User: I have a nanobody designed against a bacterial DUF669 domain-containing protein.

Target: MNVRAVFPSPWISCDDLGNRKFELVIKAVTVEQVHDRQTNQKVNKMVVSFAEAKKRFIVNKTQAFALAALCGSDETEQWIGKRIALRAGKAHNGKPTIVVEAAAVQAPAVHLDNGESAQ

Starting nanobody: QVQLVESGGGLVQTGGSLRLSCAASGRTFSRYDMGWFRQAPGKEREFVSSIDWSGGDTFYANSVKGRFTISRDNAKNTVYLQMNSLKAEDTAVYYCAALTSPLLLPIRRSAYDYWGQGTQVTVSS

Structure prediction before any mutation:
């Protein structure tokens, strides 16, 4: 039994990405309180959700600036509908990190109503 | 690699029932989320139902909710779709599909990595 499969996380991890590059359309950008295990406190984090994904992305400062550059604006409202790519990579300290990259093809703005499903 | 083979399709009258099976070959079936899609002539392939690797989470298109039930038997590497109260609008080729990513939404056709060849379901009035 895989321990992580028993206790699923709502947050995208490098394990979720594996060796693949995922091109995803930004659906929403919010600031949310999340539990920080190291401090045992709730902290505010920037969170990005995607039209194609069932998990959400907690964004650190480096990733936020990469998103701004890729989306062409520091205003997060302008990120909605943009296609970006996520992959697993390494930070300067060698630890796993999610790398935000340009998508191969930018999709037009997407209506984010998924229609008929239980989500 | 996985191969998916659907069976159980056929001709049935309106109001009738059919049970589709999808037999999976290859390793690690128990790690895949599984889905059913259908395609009527002249239409795009549409989502019908999905079930996660554990069998704990199921999803249904609104058009089939309450009439269709998805299930899986990981010991037999098989996914089932029980279709009750069939309507003419359910006539289509039904496809089984496997989703390997823990990230992607199962309602999206593009999320699925492996597909079966399909089985015809025809509902006559």
């Amino acid at each position: 039994m895989n321990v992580r499969a028993v206790f699923p996380s709502p947050w995208i991890s490098c394990d979720d990405l594996g060796n693949r590059k995922f091109e995803l359309v930004i659906k929403a950008v919010t600031v949310e309180q999340v539990h920080d295990r190291q401090t045992n406190q709730k902290v505010n984090k920037m969170v990005v959700s995607f039209a194609e994904a069932k998990k959400r992305f907690i964004v650190n400062k480096t990733q936020a600036f990469a998103l701004a550059a890729l989306c062409g604006s520091d205003e997060t409202e302008q990120w909605i509908g943009k296609r970006i790519a996520l992959r697993a990579g390494k930070a300067h300290n060698g630890k796993p990190t999610i790398v935000v990259e340009a998508a191969a093809v930018q999709a037009p703005a997407v209506h984010l109503d998924n229609g008929e499903s239980a989500q | 690699q996985v191969q998916l083979v659907e069976s159980g399709g056929g001709l049935v009258q309106t109001g009738g029932s059919l049970r589709l099976s999808c037999a999976a070959s290859g390793r690690t079936f128990s790690r895949y989320d599984m889905g059913w899609f259908r395609q009527a002539p002249g239409k795009e392939r549409e989502f019908v139902s999905s079930i996660d690797w554990s069998g704990g989470d199921t999803f249904y298109a609104n058009s089939v909710k309450g009439r269709f039930t998805i299930s899986r038997d990981n010991a037999k590497n098989t996914v089932y779709l029980q279709m009750n109260s069939l309507k003419a609008e359910d006539t289509a080729v039904y496809y089984c599909a496997a989703l390997t990513s823990p990230l992607l939404l199962p309602i999206r056709r593009s999320a699925y990595d492996y597909w079966g060849q399909g089985t015809q379901v025809t509902v006559s009035s």

How does it sit on the target?

Model: Mostly through CDR3, numbering each chain sequentially rather than by an antibody scheme. The structures and binding effects here are all computed, so they may be mistaken.

The binder's Leu103 nestles among the target's Ile12, Phe22 and Ala53, while Ser101 and Leu104 also touch that phenylalanine. The backbones of Leu103 and Leu105 hydrogen-bond to those of target Lys54 and Glu52, respectively. Pro102 rests against target Asp16, Ile107 meets target Asn114, and Arg108 bonds to the backbone of target Ala51. Outside CDR3, Asp33 forms a salt bridge with target Lys54, and Trp53 leans on target Ala5.

User: What is the net effect on binding of the substitution P102T?

Model: A predicted gain. Proline only rests against the target's Asp16, whereas threonine hydrogen-bonds to it. Proline has no donor to offer a carboxylate, so a small polar residue plausibly suits this spot better. This mutant becomes the current lead.

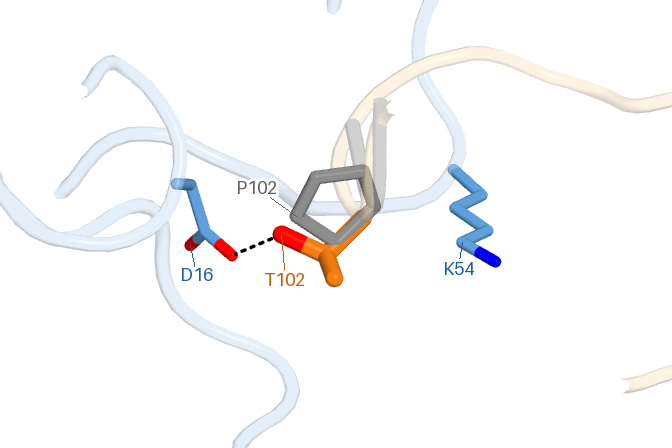
P102T beside target Asp16 and Lys54, with the old side chain gray, the new one orange and target residues blue. In every panel, a dashed line is a polar contact in that particular model; a bond that most other predictions lack is treated as absent in the text.

User: What happens if we go with L104T?

Model: Predicted binding gets much weaker. Leu104 lies against the target's Phe22 and Glu52, but threonine only grazes them, and the binder's Leu103 also loses touch with target Ala53. A shorter, more polar side chain probably cannot cover the aromatic ring. Leucine stays.

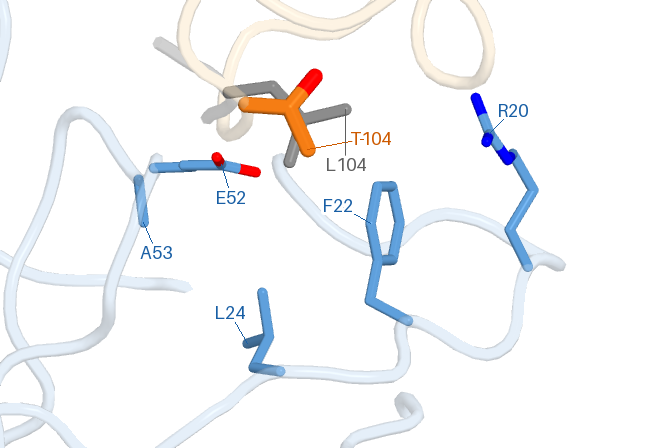
L104T with target Arg20, Phe22, Leu24, Glu52 and Ala53.

User: Is L105K worth synthesizing if I want tighter binding?

Model: Likely yes, as it is predicted to bind better. Lysine keeps leucine's backbone bond to target Glu52 and its contacts along Glu52, Ala53 and Lys54. The pose shifts, and it adds a hydrogen bond to the backbone of target Ala51. That bond seems to outweigh the positive charge of target Lys27 nearby. The current lead now carries P102T and L105K.

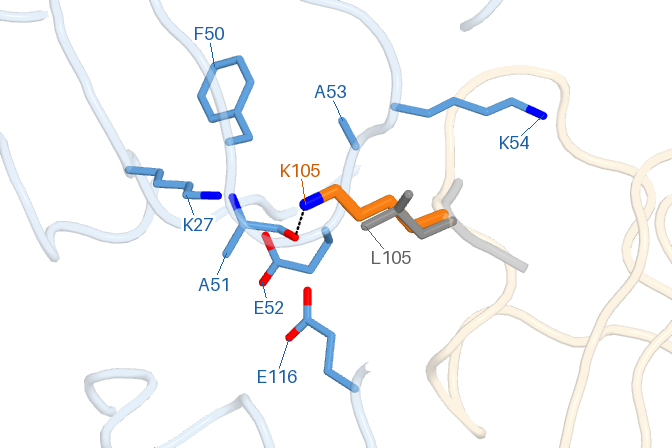
L105K with target Lys27, the stretch from Phe50 to Lys54, and Glu116.

User: I need something at least as good as the current lead. Does R31N with W53F clear that bar?

Model: Yes, and the prediction has it surpassing the lead. In CDR1, Arg31 has no stable partner, while Asn31 makes a backbone hydrogen bond to target Arg4. In CDR2, Phe53 touches target Asn2 and Arg4 as well as the Ala5 that tryptophan reaches. The binder's Thr102 also meets Arg4, though Arg108 loses contact with target Ala51.

A smaller ring and one less positive charge may let the target's arginine settle closer, but neither substitution can be credited alone. Both join the current lead.

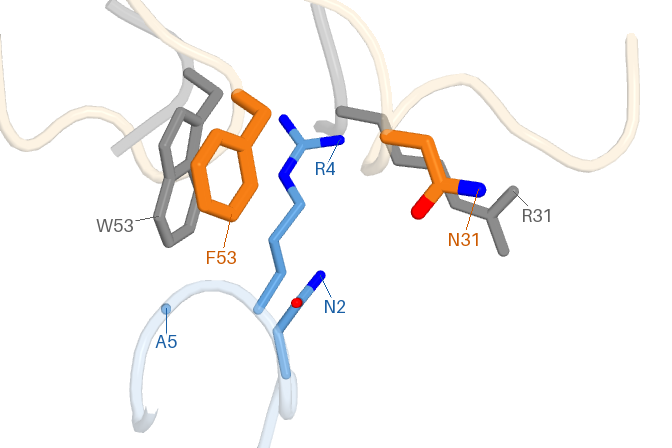
R31N and W53F with target Asn2, Arg4 and Ala5.

User: What is the net effect of F53W together with K105L?

Model: A large predicted loss. Trp53 touches target Ala5 and Val6 but gives up Asn2 and Arg4, and Leu105 lacks the bond to target Ala51. The pose moves, and the binder's Asn31 and Thr102 both let go of Arg4. This agrees with the earlier gains, although the cost cannot be divided between the two reversions. The lead is unchanged.

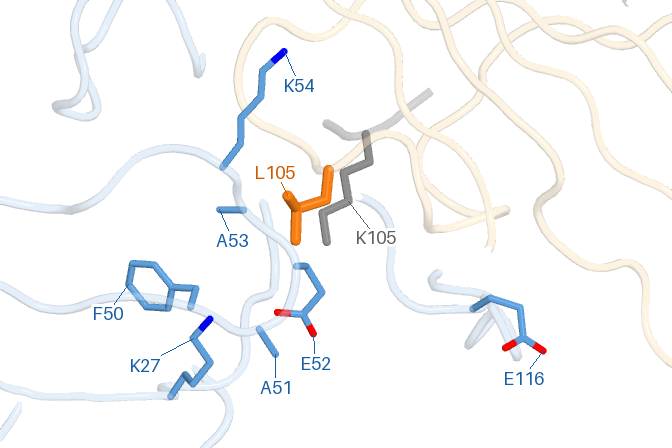
K105L with target Lys27, Phe50 through Lys54, and Glu116.

User: What happens with S101W plus T102Q?

Model: Modelled binding drops sharply. Trp101 adds target Arg20 to serine's contact with Phe22, but Gln102 trades threonine's hold on target Asp16 and Arg4 for a backbone bond to Lys54. As the binder shifts, Asn31 and Phe53 lose target Arg4, and Leu104 loses target Glu52. The combined bulk may push the loop out of place, so neither is kept.

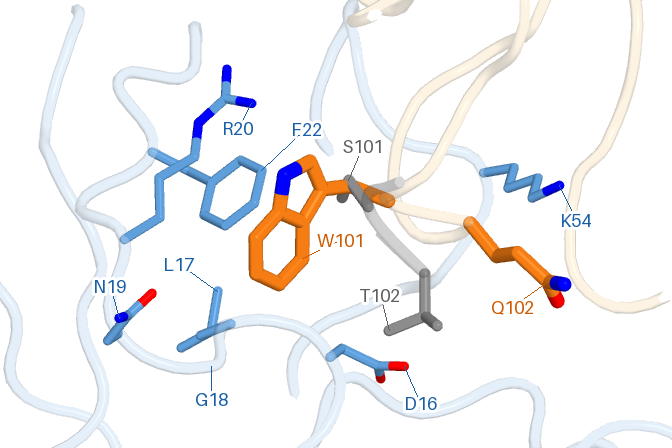
S101W and T102Q with target Asp16 through Arg20, Phe22 and Lys54.

User: Would L103Q be worth making for tighter binding?

Model: No, it is predicted to bind far worse. Leu103 sits among the target's nonpolar Ile12, Phe22 and Ala53, and with glutamine no reliable binding arrangement emerges. There are therefore no new contacts to interpret, but burying an amide in that greasy patch is probably costly. Leucine stays.

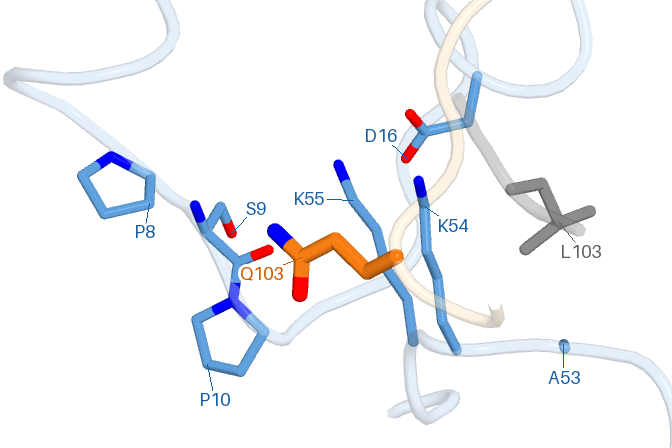
L103Q laid onto the earlier design's pose, with target Pro8 through Pro10, Asp16 and Ala53 through Lys55.

User: Does S101L with K105Y at least match the current lead?

Model: No, it falls far short in the prediction. The substitutions replace the serine against target Phe22 and the lysine that bonds to target Ala51, and the mutant cannot be placed on the target with confidence. Either could be responsible, and no contacts are available to tell them apart. Both are dropped.

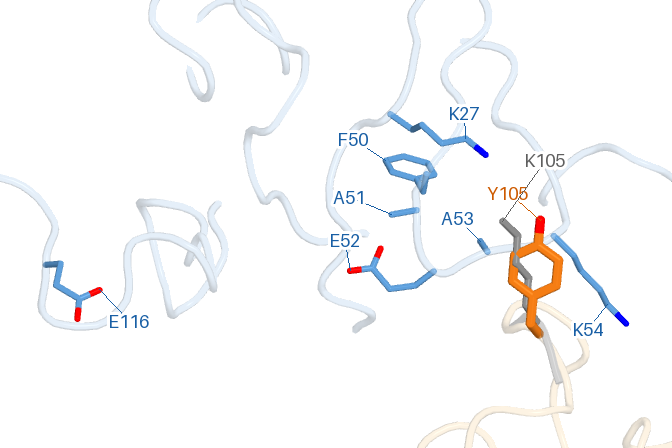
K105Y with target Lys27, Phe50 through Lys54, and Glu116.

User: What net effect does G56S have?

Model: Essentially none is predicted. Neither glycine nor serine at this CDR2 position makes a lasting contact with the target, so the added hydroxyl apparently has little to gain or disturb. The lead keeps glycine.

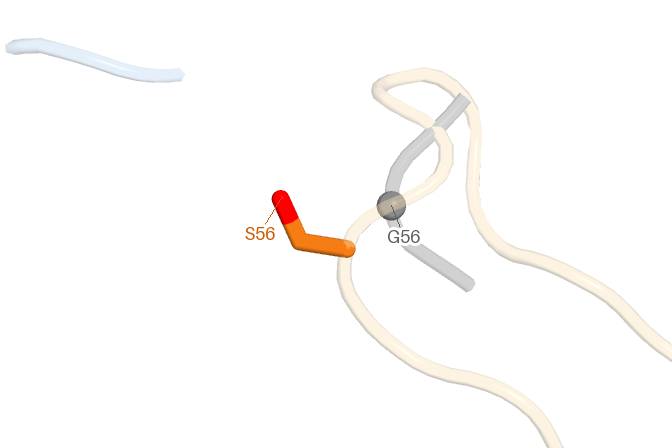
G56S, with no target residue close enough to be drawn.

User: And if we go with P106G?

Model: Predicted binding is roughly unchanged. Although this position directly follows the binder's Lys105, neither proline nor glycine steadily touches the target. Glycine allows more backbone freedom, which seems to matter little here. Proline remains.

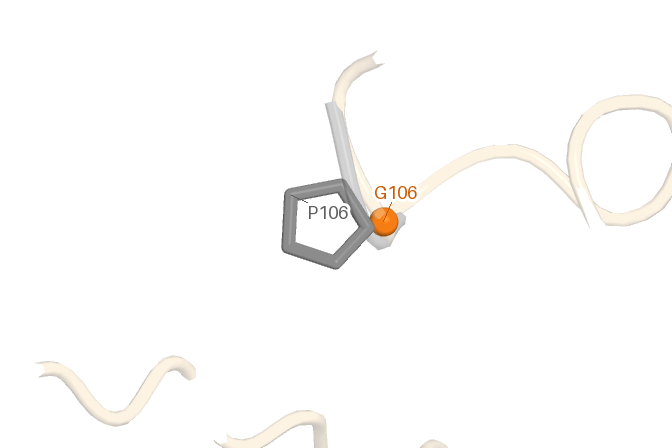
P106G, with no target residue near enough to appear.

User: Is S101N worth synthesizing to improve binding?

Model: No, it is expected to bind much worse. Asparagine keeps serine's contact with target Phe22 and even adds a hydrogen bond to the backbone of target Asp16. However, the pose shifts, and the binder's Asn31 and Thr102 lose target Arg4. Every larger residue tried at 101 belongs to a poorer mutant, which suggests limited room, though only this one isolates the position. Serine stays.

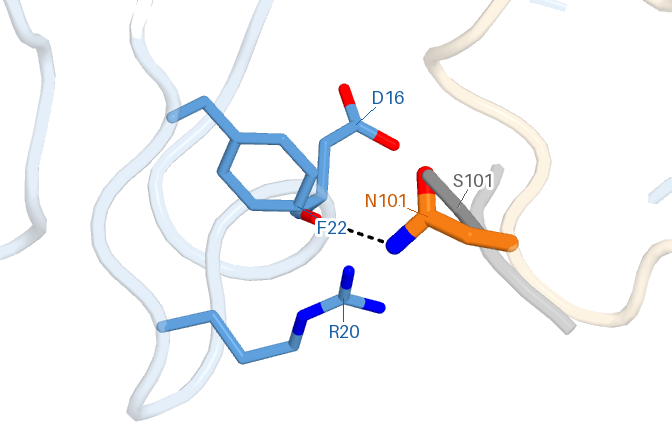
S101N with target Asp16, Arg20 and Phe22.

User: If the current lead is my minimum, does L103W qualify?

Model: No, its predicted binding falls short. Tryptophan keeps leucine's contacts, extends to target Asp16, Leu17, Leu24 and Lys55, and bonds to the Asp16 backbone. Its neighbours rearrange: Ser101 bonds to target Arg20, Thr102 swaps target Asp16 and Arg4 for a backbone bond to Lys54, and Leu104 moves from target Glu52 to Ala53. The large ring seems to fit at the expense of Thr102's interactions, so touching more of the target does not help. The lead keeps leucine.

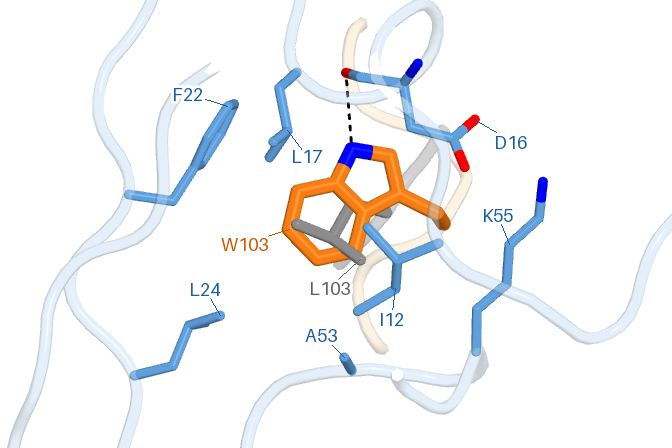
L103W with target Ile12, Asp16, Leu17, Phe22, Leu24, Ala53 and Lys55.

User: What is the net effect of combining N31R and T102W?

Model: A large loss in computed binding. Arg31 merely brushes target Asn2, without asparagine's backbone bond to Arg4. Trp102 lies against target Arg4 and Ala5 but loses the hydrogen bond to Asp16. The pose changes, and the binder's Phe53 parts from Arg4. Charge at 31 and bulk at 102 could each contribute, and neither is carried forward.

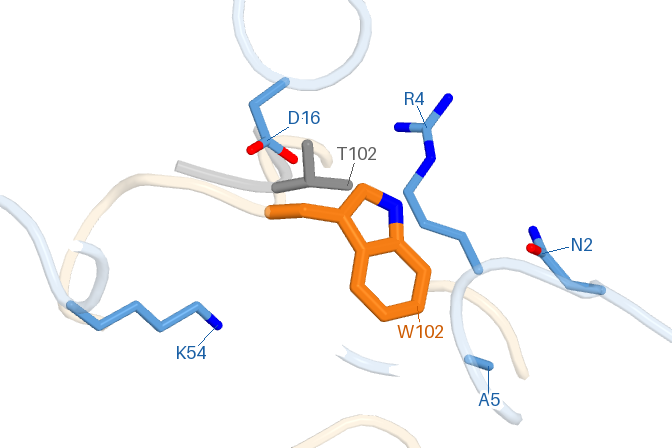
T102W with target Asn2, Arg4, Ala5, Asp16 and Lys54.

User: What happens with T102L alone?

Model: Predicted binding becomes far weaker. Leucine still touches target Arg4, but its side chain cannot hydrogen-bond to Asp16. The binder shifts, Asn31 loses its bond to Arg4, and Phe53 loses both target Asn2 and Arg4. Threonine's small size and hydroxyl thus appear to help position the other two loops as well, and it stays.

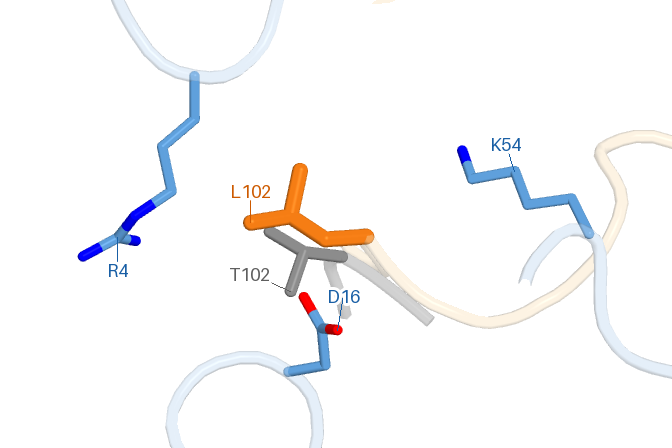
T102L with target Arg4, Asp16 and Lys54.

User: Is L104V worth making if tighter binding is the goal?

Model: No, the prediction is that it binds worse. Valine keeps the contact with target Phe22 but no longer reaches Glu52. The loss is milder than with the similarly shaped threonine, which suggests that nonpolar character preserves the ring contact while leucine's length supplies the rest. Leu104 remains.

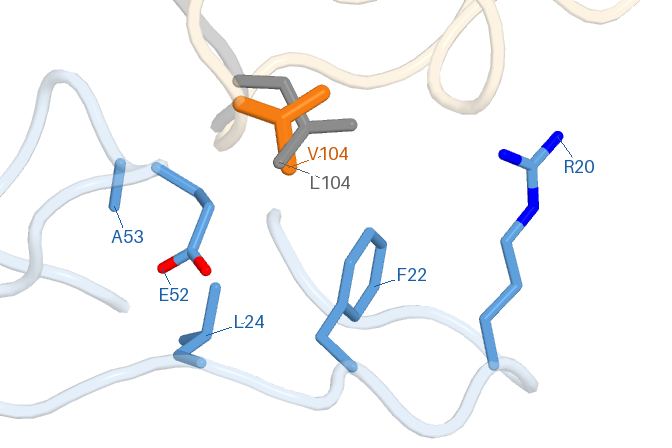
L104V with target Arg20, Phe22, Leu24, Glu52 and Ala53.

User: Is D33Y with L103D at least as good as the current lead?

Model: No, it is predicted to fall far below it, with no dependable pose. Tyr33 removes the charge that pairs with target Lys54, and Asp103 puts a charge where leucine meets the target's nonpolar patch. Both are plausible causes, but the pair says little about position 33 alone. Neither is kept.

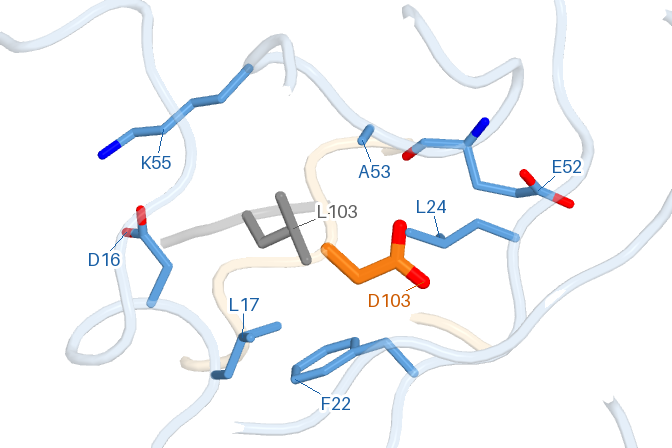
L103D laid onto the earlier design's pose, with target Asp16, Leu17, Phe22, Leu24, Glu52, Ala53 and Lys55.

User: What is the net effect of T102Q with L103A?

Model: A predicted loss. Gln102 bonds to target Lys54 instead of Asp16 and leaves Arg4. Ala103 gives up target Ile12, Phe22 and Ala53 for Asp16 and Lys55, keeping its backbone bond to Lys54 and adding one to Lys55. The binder's Ser101 and Ala111 gain bonds to target Asp16 and Arg20, respectively, while Asn31 loses target Arg4 and Leu104 loses target Glu52. The new polar contacts may only partly repay what is lost, though the two substitutions cannot be separated. The lead stands.

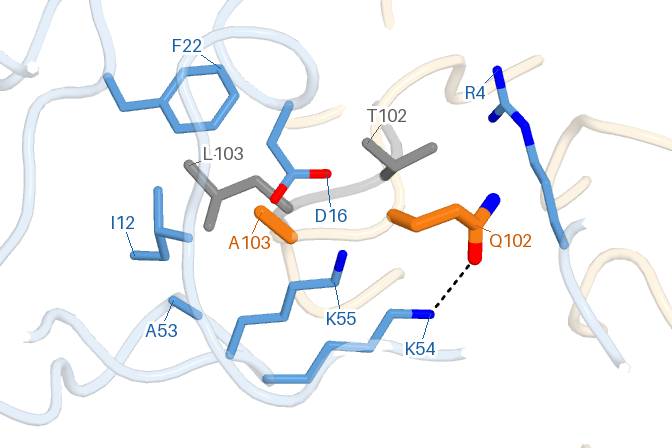
T102Q and L103A with target Arg4, Ile12, Asp16, Phe22 and Ala53 through Lys55.

User: Which design comes out best overall?

Model: The one carrying R31N, W53F, P102T and L105K. It is predicted to bind far better than the start, with a confidently modelled interface in which the binder's Arg108 now touches target Glu52 and forms a salt bridge with Glu116.

Final nanobody: QVQLVESGGGLVQTGGSLRLSCAASGRTFSNYDMGWFRQAPGKEREFVSSIDFSGGDTFYANSVKGRFTISRDNAKNTVYLQMNSLKAEDTAVYYCAALTSTLLKPIRRSAYDYWGQGTQVTVSS

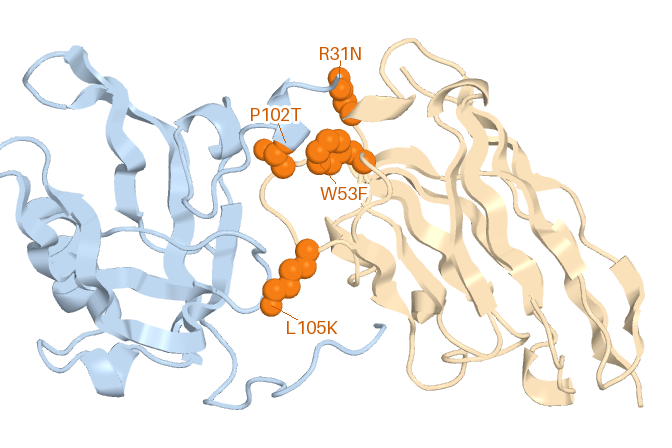
The final complex, with the target pale blue, the binder pale orange and side chains that differ from the start as orange spheres.

User: So what does this target want from a binder?

Model: The predictions favor a CDR3 with leucines at 103 and 104, covering the target's nonpolar patch around Phe22, and with backbone bonds to target Glu52 and Lys54. Around that core they favor a small serine at 101, a threonine at 102 that bonds to target Asp16, and a lysine at 105 that reaches the backbone of target Ala51. Asn31 and Phe53, favored as a pair, engage target Arg4. Asp33 and Arg108 supply salt bridges, though neither is tested alone, and positions 56 and 106 tolerate the changes tried.

They argue against polar or shorter residues at 103 and 104, a bulky ring at 103, and larger side chains at 101 or 102. New contacts deserve caution when they displace the binder from target Arg4 or Asp16, since several mutants gain hydrogen bonds and still lose predicted binding.